Client: The target is a bacterial DUF302 domain-containing protein: MDLQTPYAFGKTVQSSFEETETKVRKELLQEGFGILTEIDVSRKFKEKLDRNFRKYVILGACNPAMAWEAFARELNIGTLLPCNVVVYETDDGSTAVMIMDPVAALALIGNPEISQLAGKVREKMERVLSVL

The starting binder is a nanobody, numbered sequentially along its chain: QVQLQESGGGLVQAGGSLRLSCTASGRTIDDYNMGWFRQAPGKEREFVATVSSIDGDTDYADSVKGRFTISRDNAKNTVYLQMNSLKPEDTAVYYCAATVSRYARKEKLYEYWGQGTQVTVSS

Predicted complex (target, then binder):
């Protein structure tokens, strides 16, 4: 099932959380995106607040060549990077994958060269979703 | 895409040390969590150690904590397992493996495996 917000797009799949997260990482790498940061949100809420939260991970995905181009054009873009991909378990036991929409989010910068780069990133992210 | 080759196994007396190496080819290990697994005769393959691609954090099976050290040298595309204070129960074929998954204890999530190197610890 396809999902969309003003700032993100993605889908649900029937695979488990762990299998889906691993597949997402593999397909991101195939498109040139390594994972630079990861935040296990469920673990953090348990550690910080002693509260249970659904399985949820935030992955900071980075394509180094594209990141280099972005920083060359807008040094402060690091406040909006890396491109986050989130994976979480839904209430029915399926898994959601949501990706920050770089076209929507990076439009705030107001730089046409960044907007063109964001379009290329979005195309790659759409390919990642298409094989999940 | 990633080919892994272990080396450094052999016969050693209890209390001794060995250093295993695993050299990757085909692709760099930069984006992979790297792990060591082992299989003793008549037993299932078990997790030994892992090192993260992101921050270099390590994790170990309880049976080897304090005795084994995993490390990685991305510039040489190589992962190491330093095994100290070896015991006869450490006798096994040791396998190097690579995964993109952060669930690095889970054997089934590793997609690339070496052929293994034999470690034999005599009493």
């Amino acid at each position: 099932m396809d999902l969309q917000t003003p700032y993100a797009f993605g889908k649900t799949v029937q695979s488990s959380f762990e299998e889906t997260e691993t597949k997402v990482r593999k397909e991101l790498l195939q498109e040139g995106f390594g994972i630079l940061t990861e935040i296990d949100v469920s673990r953090k809420f348990k550690e910080k607040l002693d509260r249970n939260f659904r399985k949820y991970v935030i992955l900071g995905a980075c394509n180094p060549a594209m990141a280099w181009e972005a920083f060359a054009r807008e040094l402060n873009i690091g406040t909006l990077l890396p491109c986050n991909v989130v994976v979480y378990e839904t209430d029915d036991g399926s898994t959601a994958v949501m990706i920050m929409d770089p076209v929507a989010a990076l439009a705030l910068i107001g730089n046409p060269e960044i907007s063109q780069l964001a379009g290329k990133v979005r195309e790659k992210m759409e390919r990642v979703l298409s094989v999940l | 895409q990633v080919q892994l080759q272990e080396s450094g196994g052999g016969l050693v007396q209890a209390g001794g040390s060995l250093r295993l190496s695993c050299t990757a080819s085909g692709r760099t290990i930069d984006d992979y969590n790297m792990g060591w697994f082992r299989q003793a005769p008549g037993k299932e393959r078990e997790f030994v150690a892992t090192v993260s691609s992101i921050d270099g954090d390590t994790d170990y099976a309880d049976s080897v904590k304090g005795r084994f050290t995993i490390s990685r040298d991305n510039a040489k595309n190589t992962v190491y397992l330093q095994m100290n204070s070896l015991k006869p129960e450490d006798t096994a074929v040791y396998y190097c493996a690579a995964t993109v998954s952060r669930y690095a204890r889970k054997e089934k999530l590793y997609e690339y495996w070496g052929q293994g190197t034999q470690v034999t610890v005599s009493s």

Where is the site?

Consultant: It spans a helical stretch of the target, F17 to L29, and neighboring strand residues including G34 to E38 and D40. All structures and binding effects here are computed, not measured.

Client: Binder Y32 in CDR1 contacts target L29. In CDR3, R102 salt-bridges target E21 and D40, and L109 grazes T22. What is the expected affinity change for Y32->I, R102->K and L109->V together?

Consultant: A large decrease. No reliable pose emerges, so the contacts cannot single out a cause.

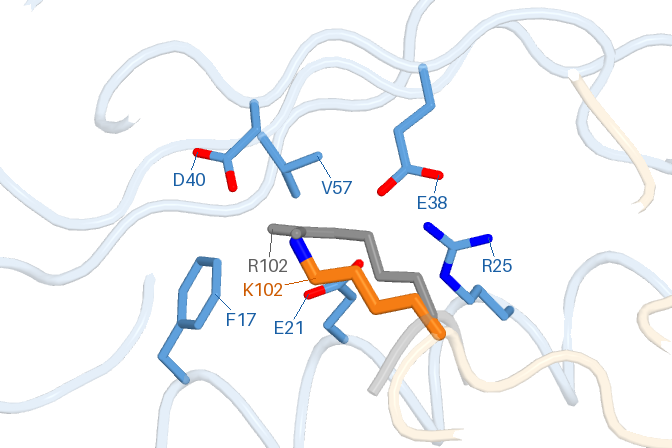
R102->K near target E21, R25 and D40, with the old side chain gray, the new one orange and target residues blue. Here and below, any dashes link polar atoms that lie close in one sampled model; a bond that most other predictions lack is treated as absent in the text.

Client: Binder D30 in CDR1 has no steady partner, while V100 in CDR3 rests against target R25 and K26. Is predicted binding better after D30->S, V100->F and L109->Y?

Consultant: No, worse, and the pose is uncertain. Phenylalanine may crowd valine's space, but its effect isn't isolated.

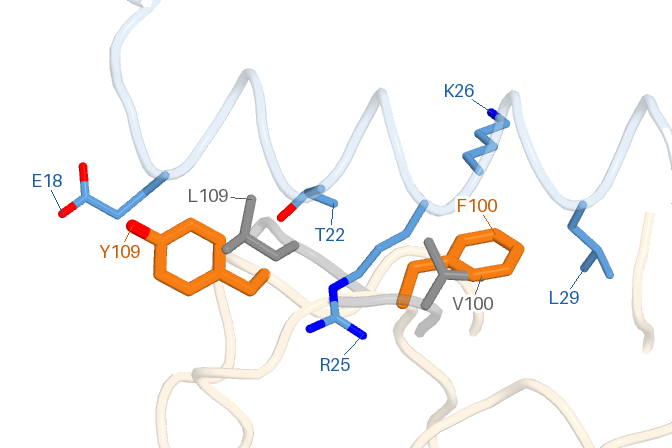
V100->F and L109->Y near target T22, R25 and K26.

Client: Binder Y103 in CDR3 touches target F17 and E18 and hydrogen-bonds to E21. Say whether V100->F, Y103->F and L109->N raise predicted binding.

Consultant: They lower it, with no dependable pose. Phenylalanine lacks the hydroxyl for bonding to E21, which may contribute.

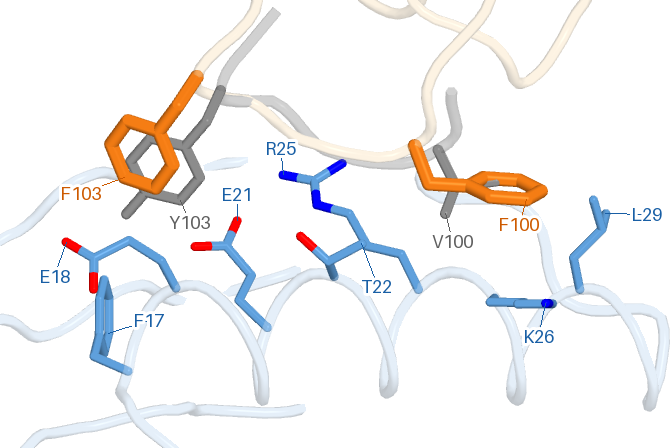
V100->F and Y103->F near target E18, E21 and R25.

Client: Binder V100 also hydrogen-bonds to target R25 through backbone. Is V100->E alone a good or bad idea for binding?

Consultant: Bad: predicted binding drops sharply and the pose is unresolved. An acid looks attractive beside R25 and K26, but valine probably fits against their hydrocarbon stems, where burying charge is costly.

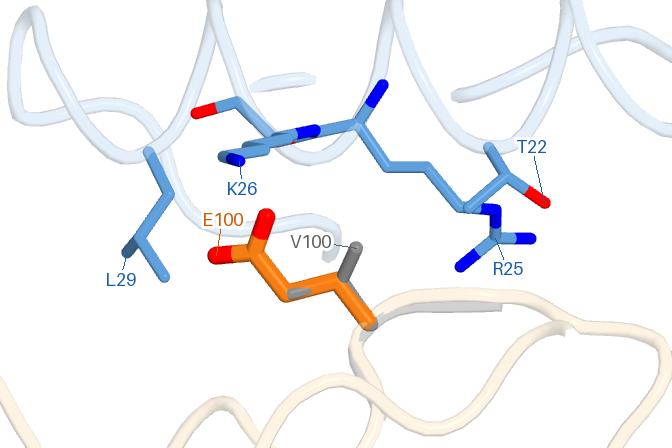
V100->E laid onto the earlier pose, near target R25 and K26.

Client: Binder D31 in CDR1 touches target L29, and S53 in CDR2 has no steady contact. What change is expected from D31->W with S53->Q?

Consultant: An increase, making this the best design so far. W31 covers target L29, G34, L36 and P64, Q53 hydrogen-bonds to the I35 backbone, and binder I54 gains contact with T37. The indole likely suits that nonpolar patch while glutamine reaches the strand; either or both could be responsible.

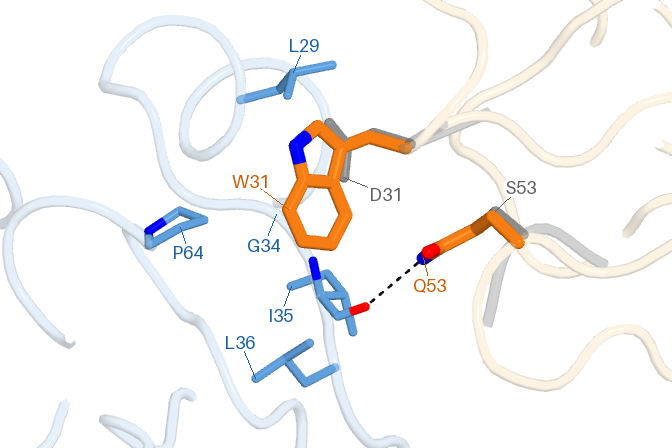
D31->W and S53->Q near target L29, I35, L36 and P64.

Client: Binder S101 in CDR3 hydrogen-bonds to target T22, beside R102 and its salt bridges. On the new design, does predicted binding improve with S101->K and R102->L?

Consultant: No, it is far worse, with no trustworthy pose. Leucine cannot form salt bridges, and lysine may be too long for serine's spot.

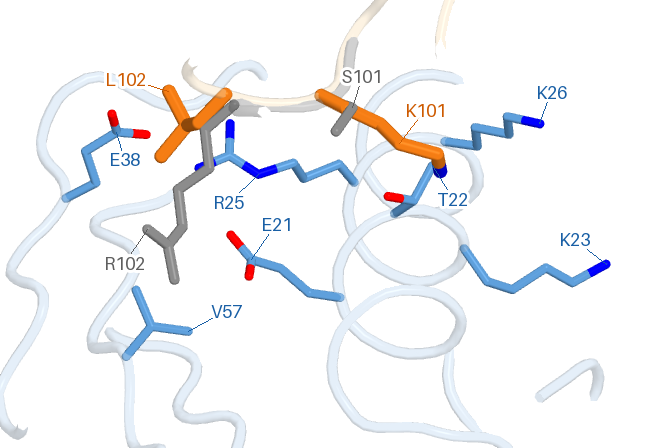
S101->K and R102->L laid onto the earlier pose, near target E21, T22 and R25.

Client: Binder R27 in CDR1 brushes target L29 and Q30, and Y103 now contacts E18 and E21. Say whether R27->Q, S101->T and Y103->V strengthen modelled binding.

Consultant: They weaken it. Q27 and V103 have no steady contacts, and T101 only skims target T22 and R25. Binder R102 loses its packing against R25, and binder K106 its salt bridge to E18. Losing the hydrogen bonds from 101 and 103 probably loosens CDR3.

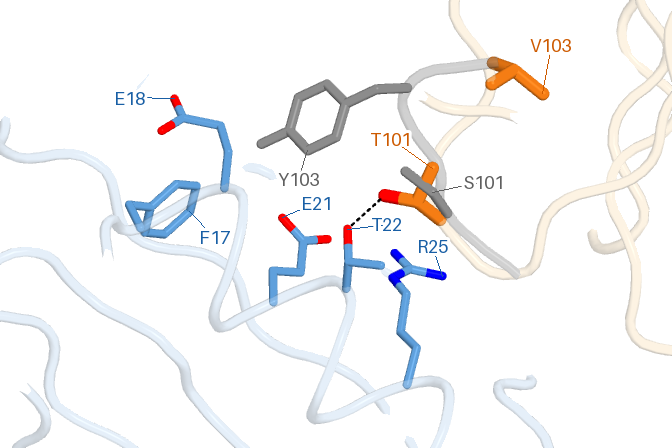
S101->T and Y103->V near target E18, E21 and T22.

Client: Binder I54 in CDR2 lies against target L36, T37 and E38. Good or bad idea: I54->M, with V100->R and Y103->F on the helix side?

Consultant: Bad, with a steep predicted drop and no settled pose. Arginine beside target R25 and K26 may be repelled, though three contacts change at once.

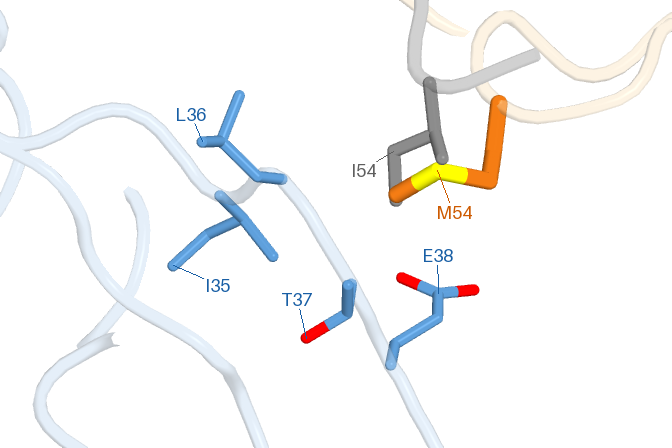
I54->M near target L36, T37 and E38.

Client: Binder Q53 bonds to the target's I35 backbone, next to I54. What is the expected affinity change for Q53->Y with I54->W?

Consultant: A large decrease, and the binder cannot be placed confidently. Two adjacent aromatics may be too bulky against the strand.

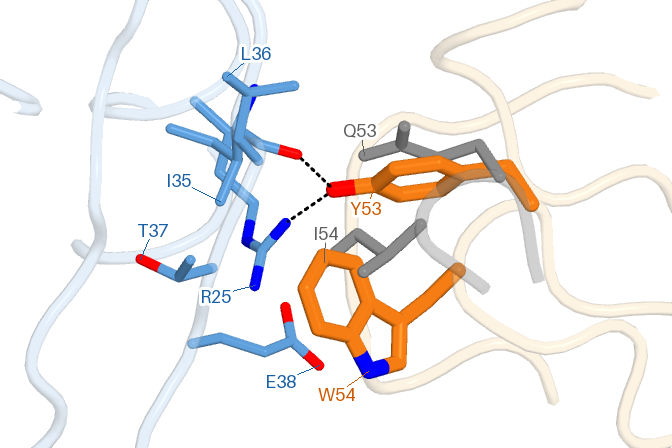
Q53->Y and I54->W near target I35 to E38.

Client: Binder V100 and S101 meet target R25, K26 and T22. Is predicted binding better after V100->N and S101->D?

Consultant: No, much worse, without a reliable pose. Asparagine gives up valine's nonpolar surface, and aspartate adds charge near an acidic part of the helix; both could hurt.

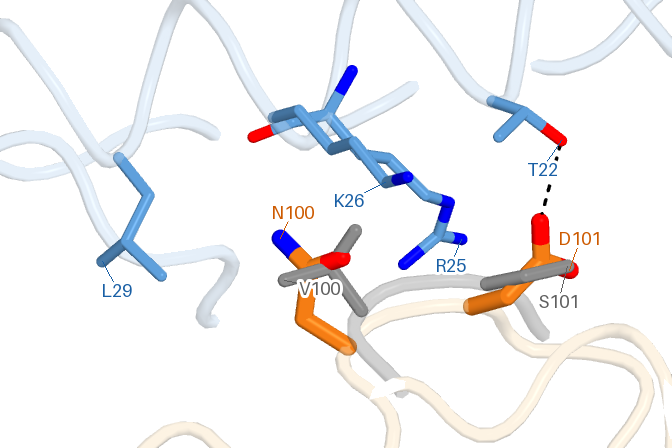
V100->N and S101->D near target T22, R25 and K26.

Client: Binder Y32 touches target L29, and Y103 bonds to E21. Say whether Y32->R with Y103->F raises predicted binding.

Consultant: It lowers it. R32 salt-bridges target E38 but sits near the like-charged R25, and F103 touches F17, E18 and E21 without the hydrogen bond. Binder V100 gains target L29 and binder K108 bridges to E19, but W31 loses L29, G34 and L36. The new contacts apparently don't repay those losses.

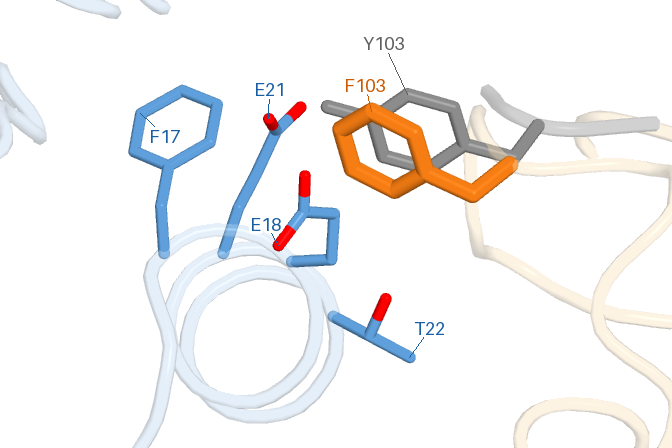
Y103->F near target F17, E18 and E21.

Client: Binder Q53 and Y103 hydrogen-bond to target I35 and E21, respectively. Are Q53->H and Y103->L a good idea?

Consultant: No, predicted binding falls. H53 keeps the backbone bond, but L103 has no steady contact. Binder S101 stops packing against target T22, and binder K106 loses its bridge to E18. This suggests tyrosine helps seat the loop.

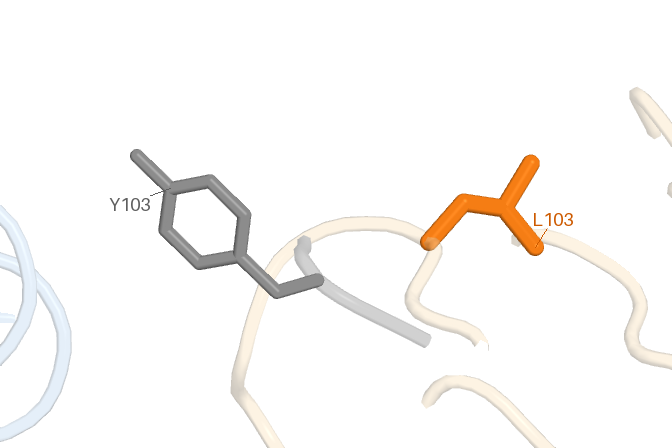
Y103->L, with the old binder laid onto the new pose and no target residue close enough to draw.

Client: Binder I54 meets the target strand, and R102 and Y103 both engage E21. What change is expected from I54->R, R102->K and Y103->R?

Consultant: A large decrease, with the pose undetermined. Positive charge alone seems insufficient, even near several target acids.

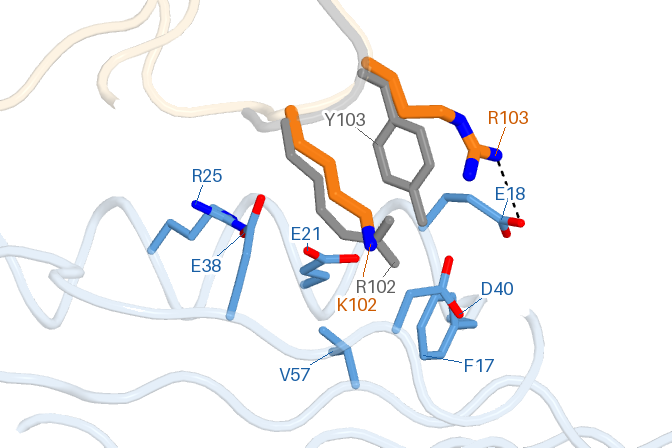
R102->K and Y103->R near target E18, E21 and D40.

Client: Besides its two salt bridges, binder R102 packs against target E21, R25, E38 and V57. Is predicted binding better after R102->K alone?

Consultant: No, far worse. Lysine keeps the D40 bridge and touches E21, but loses the E21 bridge and the other packing. Arginine's broad guanidinium probably spans both acids as a single amine cannot. That loss could also help explain the earlier variants containing K102.

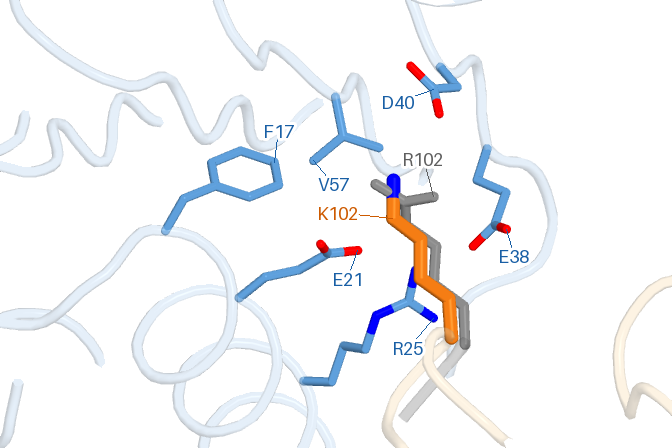
R102->K near target E21, R25, E38, D40 and V57.

Client: Binder I54 contacts target L36 to E38, its neighbor D55 has no steady partner, and E111 in CDR3 salt-bridges target K26. Say whether I54->V, D55->N and E111->D raise predicted binding.

Consultant: They do, giving the best design so far. V54 touches only target E38, N55 still has no steady partner, and D111 keeps the K26 bridge. These contacts don't explain the gain, and no substitution is isolated.

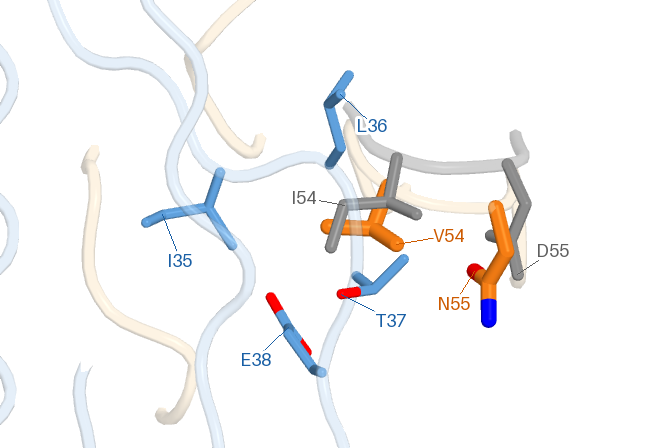
I54->V and D55->N near target L36, T37 and E38.

Client: In that design, binder L109 only grazes target E18 and T22. Good or bad idea: L109->Y?

Consultant: Good: predicted affinity rises, and the substitution is kept. Y109 packs against both and hydrogen-bonds to E18, probably thanks to its longer reach and hydroxyl. Its earlier pairing with D30->S and V100->F may have masked this benefit.

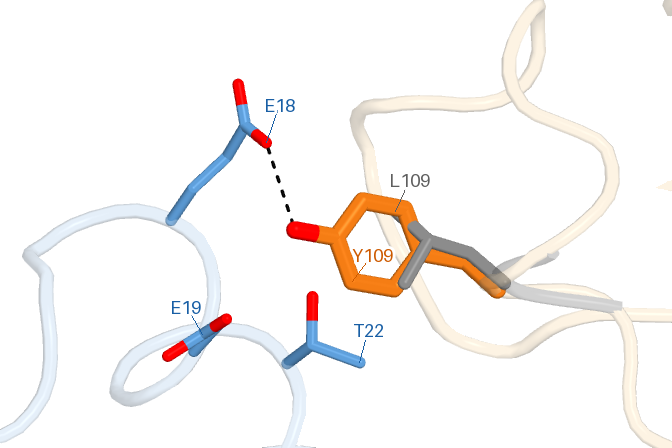
L109->Y near target E18, E19 and T22.

Client: Binder W31 now covers target L29, G34, I35, L36 and P64, while V100 and Y103 hold the helix. What is the expected affinity change for W31->L, V100->D and Y103->H?

Consultant: A large decrease, with no dependable pose. Leucine offers less surface, aspartate echoes the unfavorable glutamate at 100, and histidine may not reach target E21; their shares are unknown.

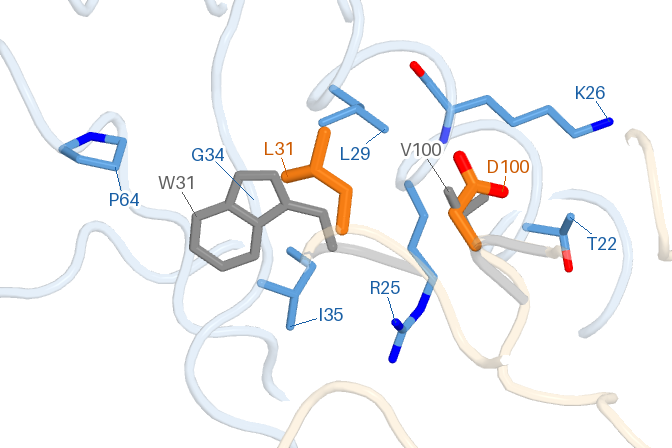
W31->L and V100->D laid onto the earlier pose, near target R25, L29 and P64.

Client: Which design is best overall?

Consultant: The one carrying D31->W, S53->Q, I54->V, D55->N, L109->Y and E111->D. It is predicted to bind far better than the start, with a confidently modelled interface: QVQLQESGGGLVQAGGSLRLSCTASGRTIDWYNMGWFRQAPGKEREFVATVSQVNGDTDYADSVKGRFTISRDNAKNTVYLQMNSLKPEDTAVYYCAATVSRYARKEKYYDYWGQGTQVTVSS

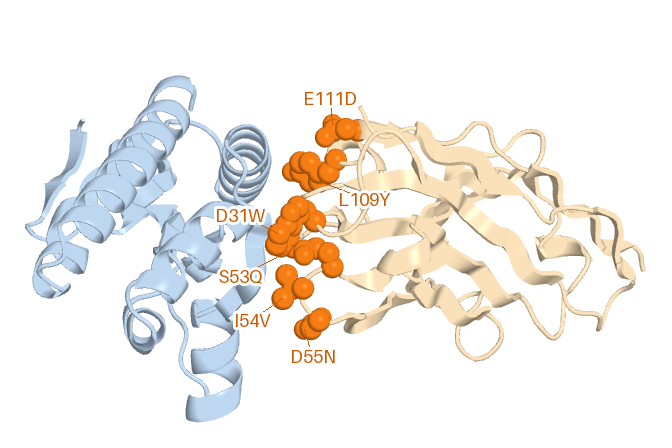
The final complex, with the target pale blue, the binder pale orange and changed side chains as orange spheres.

Client: What does this target want from a binder?

Consultant: The predictions favor a CDR3 with compact, nonpolar V100 against target R25 and K26, small S101 bonding to T22, R102 bridging E21 and D40, and tyrosines at 103 and 109 bonding to E21 and E18. Binder K106 and D111 add salt bridges to target E18 and K26. Elsewhere they favor W31 on the nonpolar patch, Y32 against target L29, Q53 bonding to the I35 backbone, and a modest aliphatic residue at 54.

The clearest things to avoid are glutamate at binder position 100 and lysine at 102, each strongly disfavored alone. Replacing S101 or Y103, or putting bulky residues at 53 and 54, also looks unfavorable, though that evidence comes only from combined substitutions.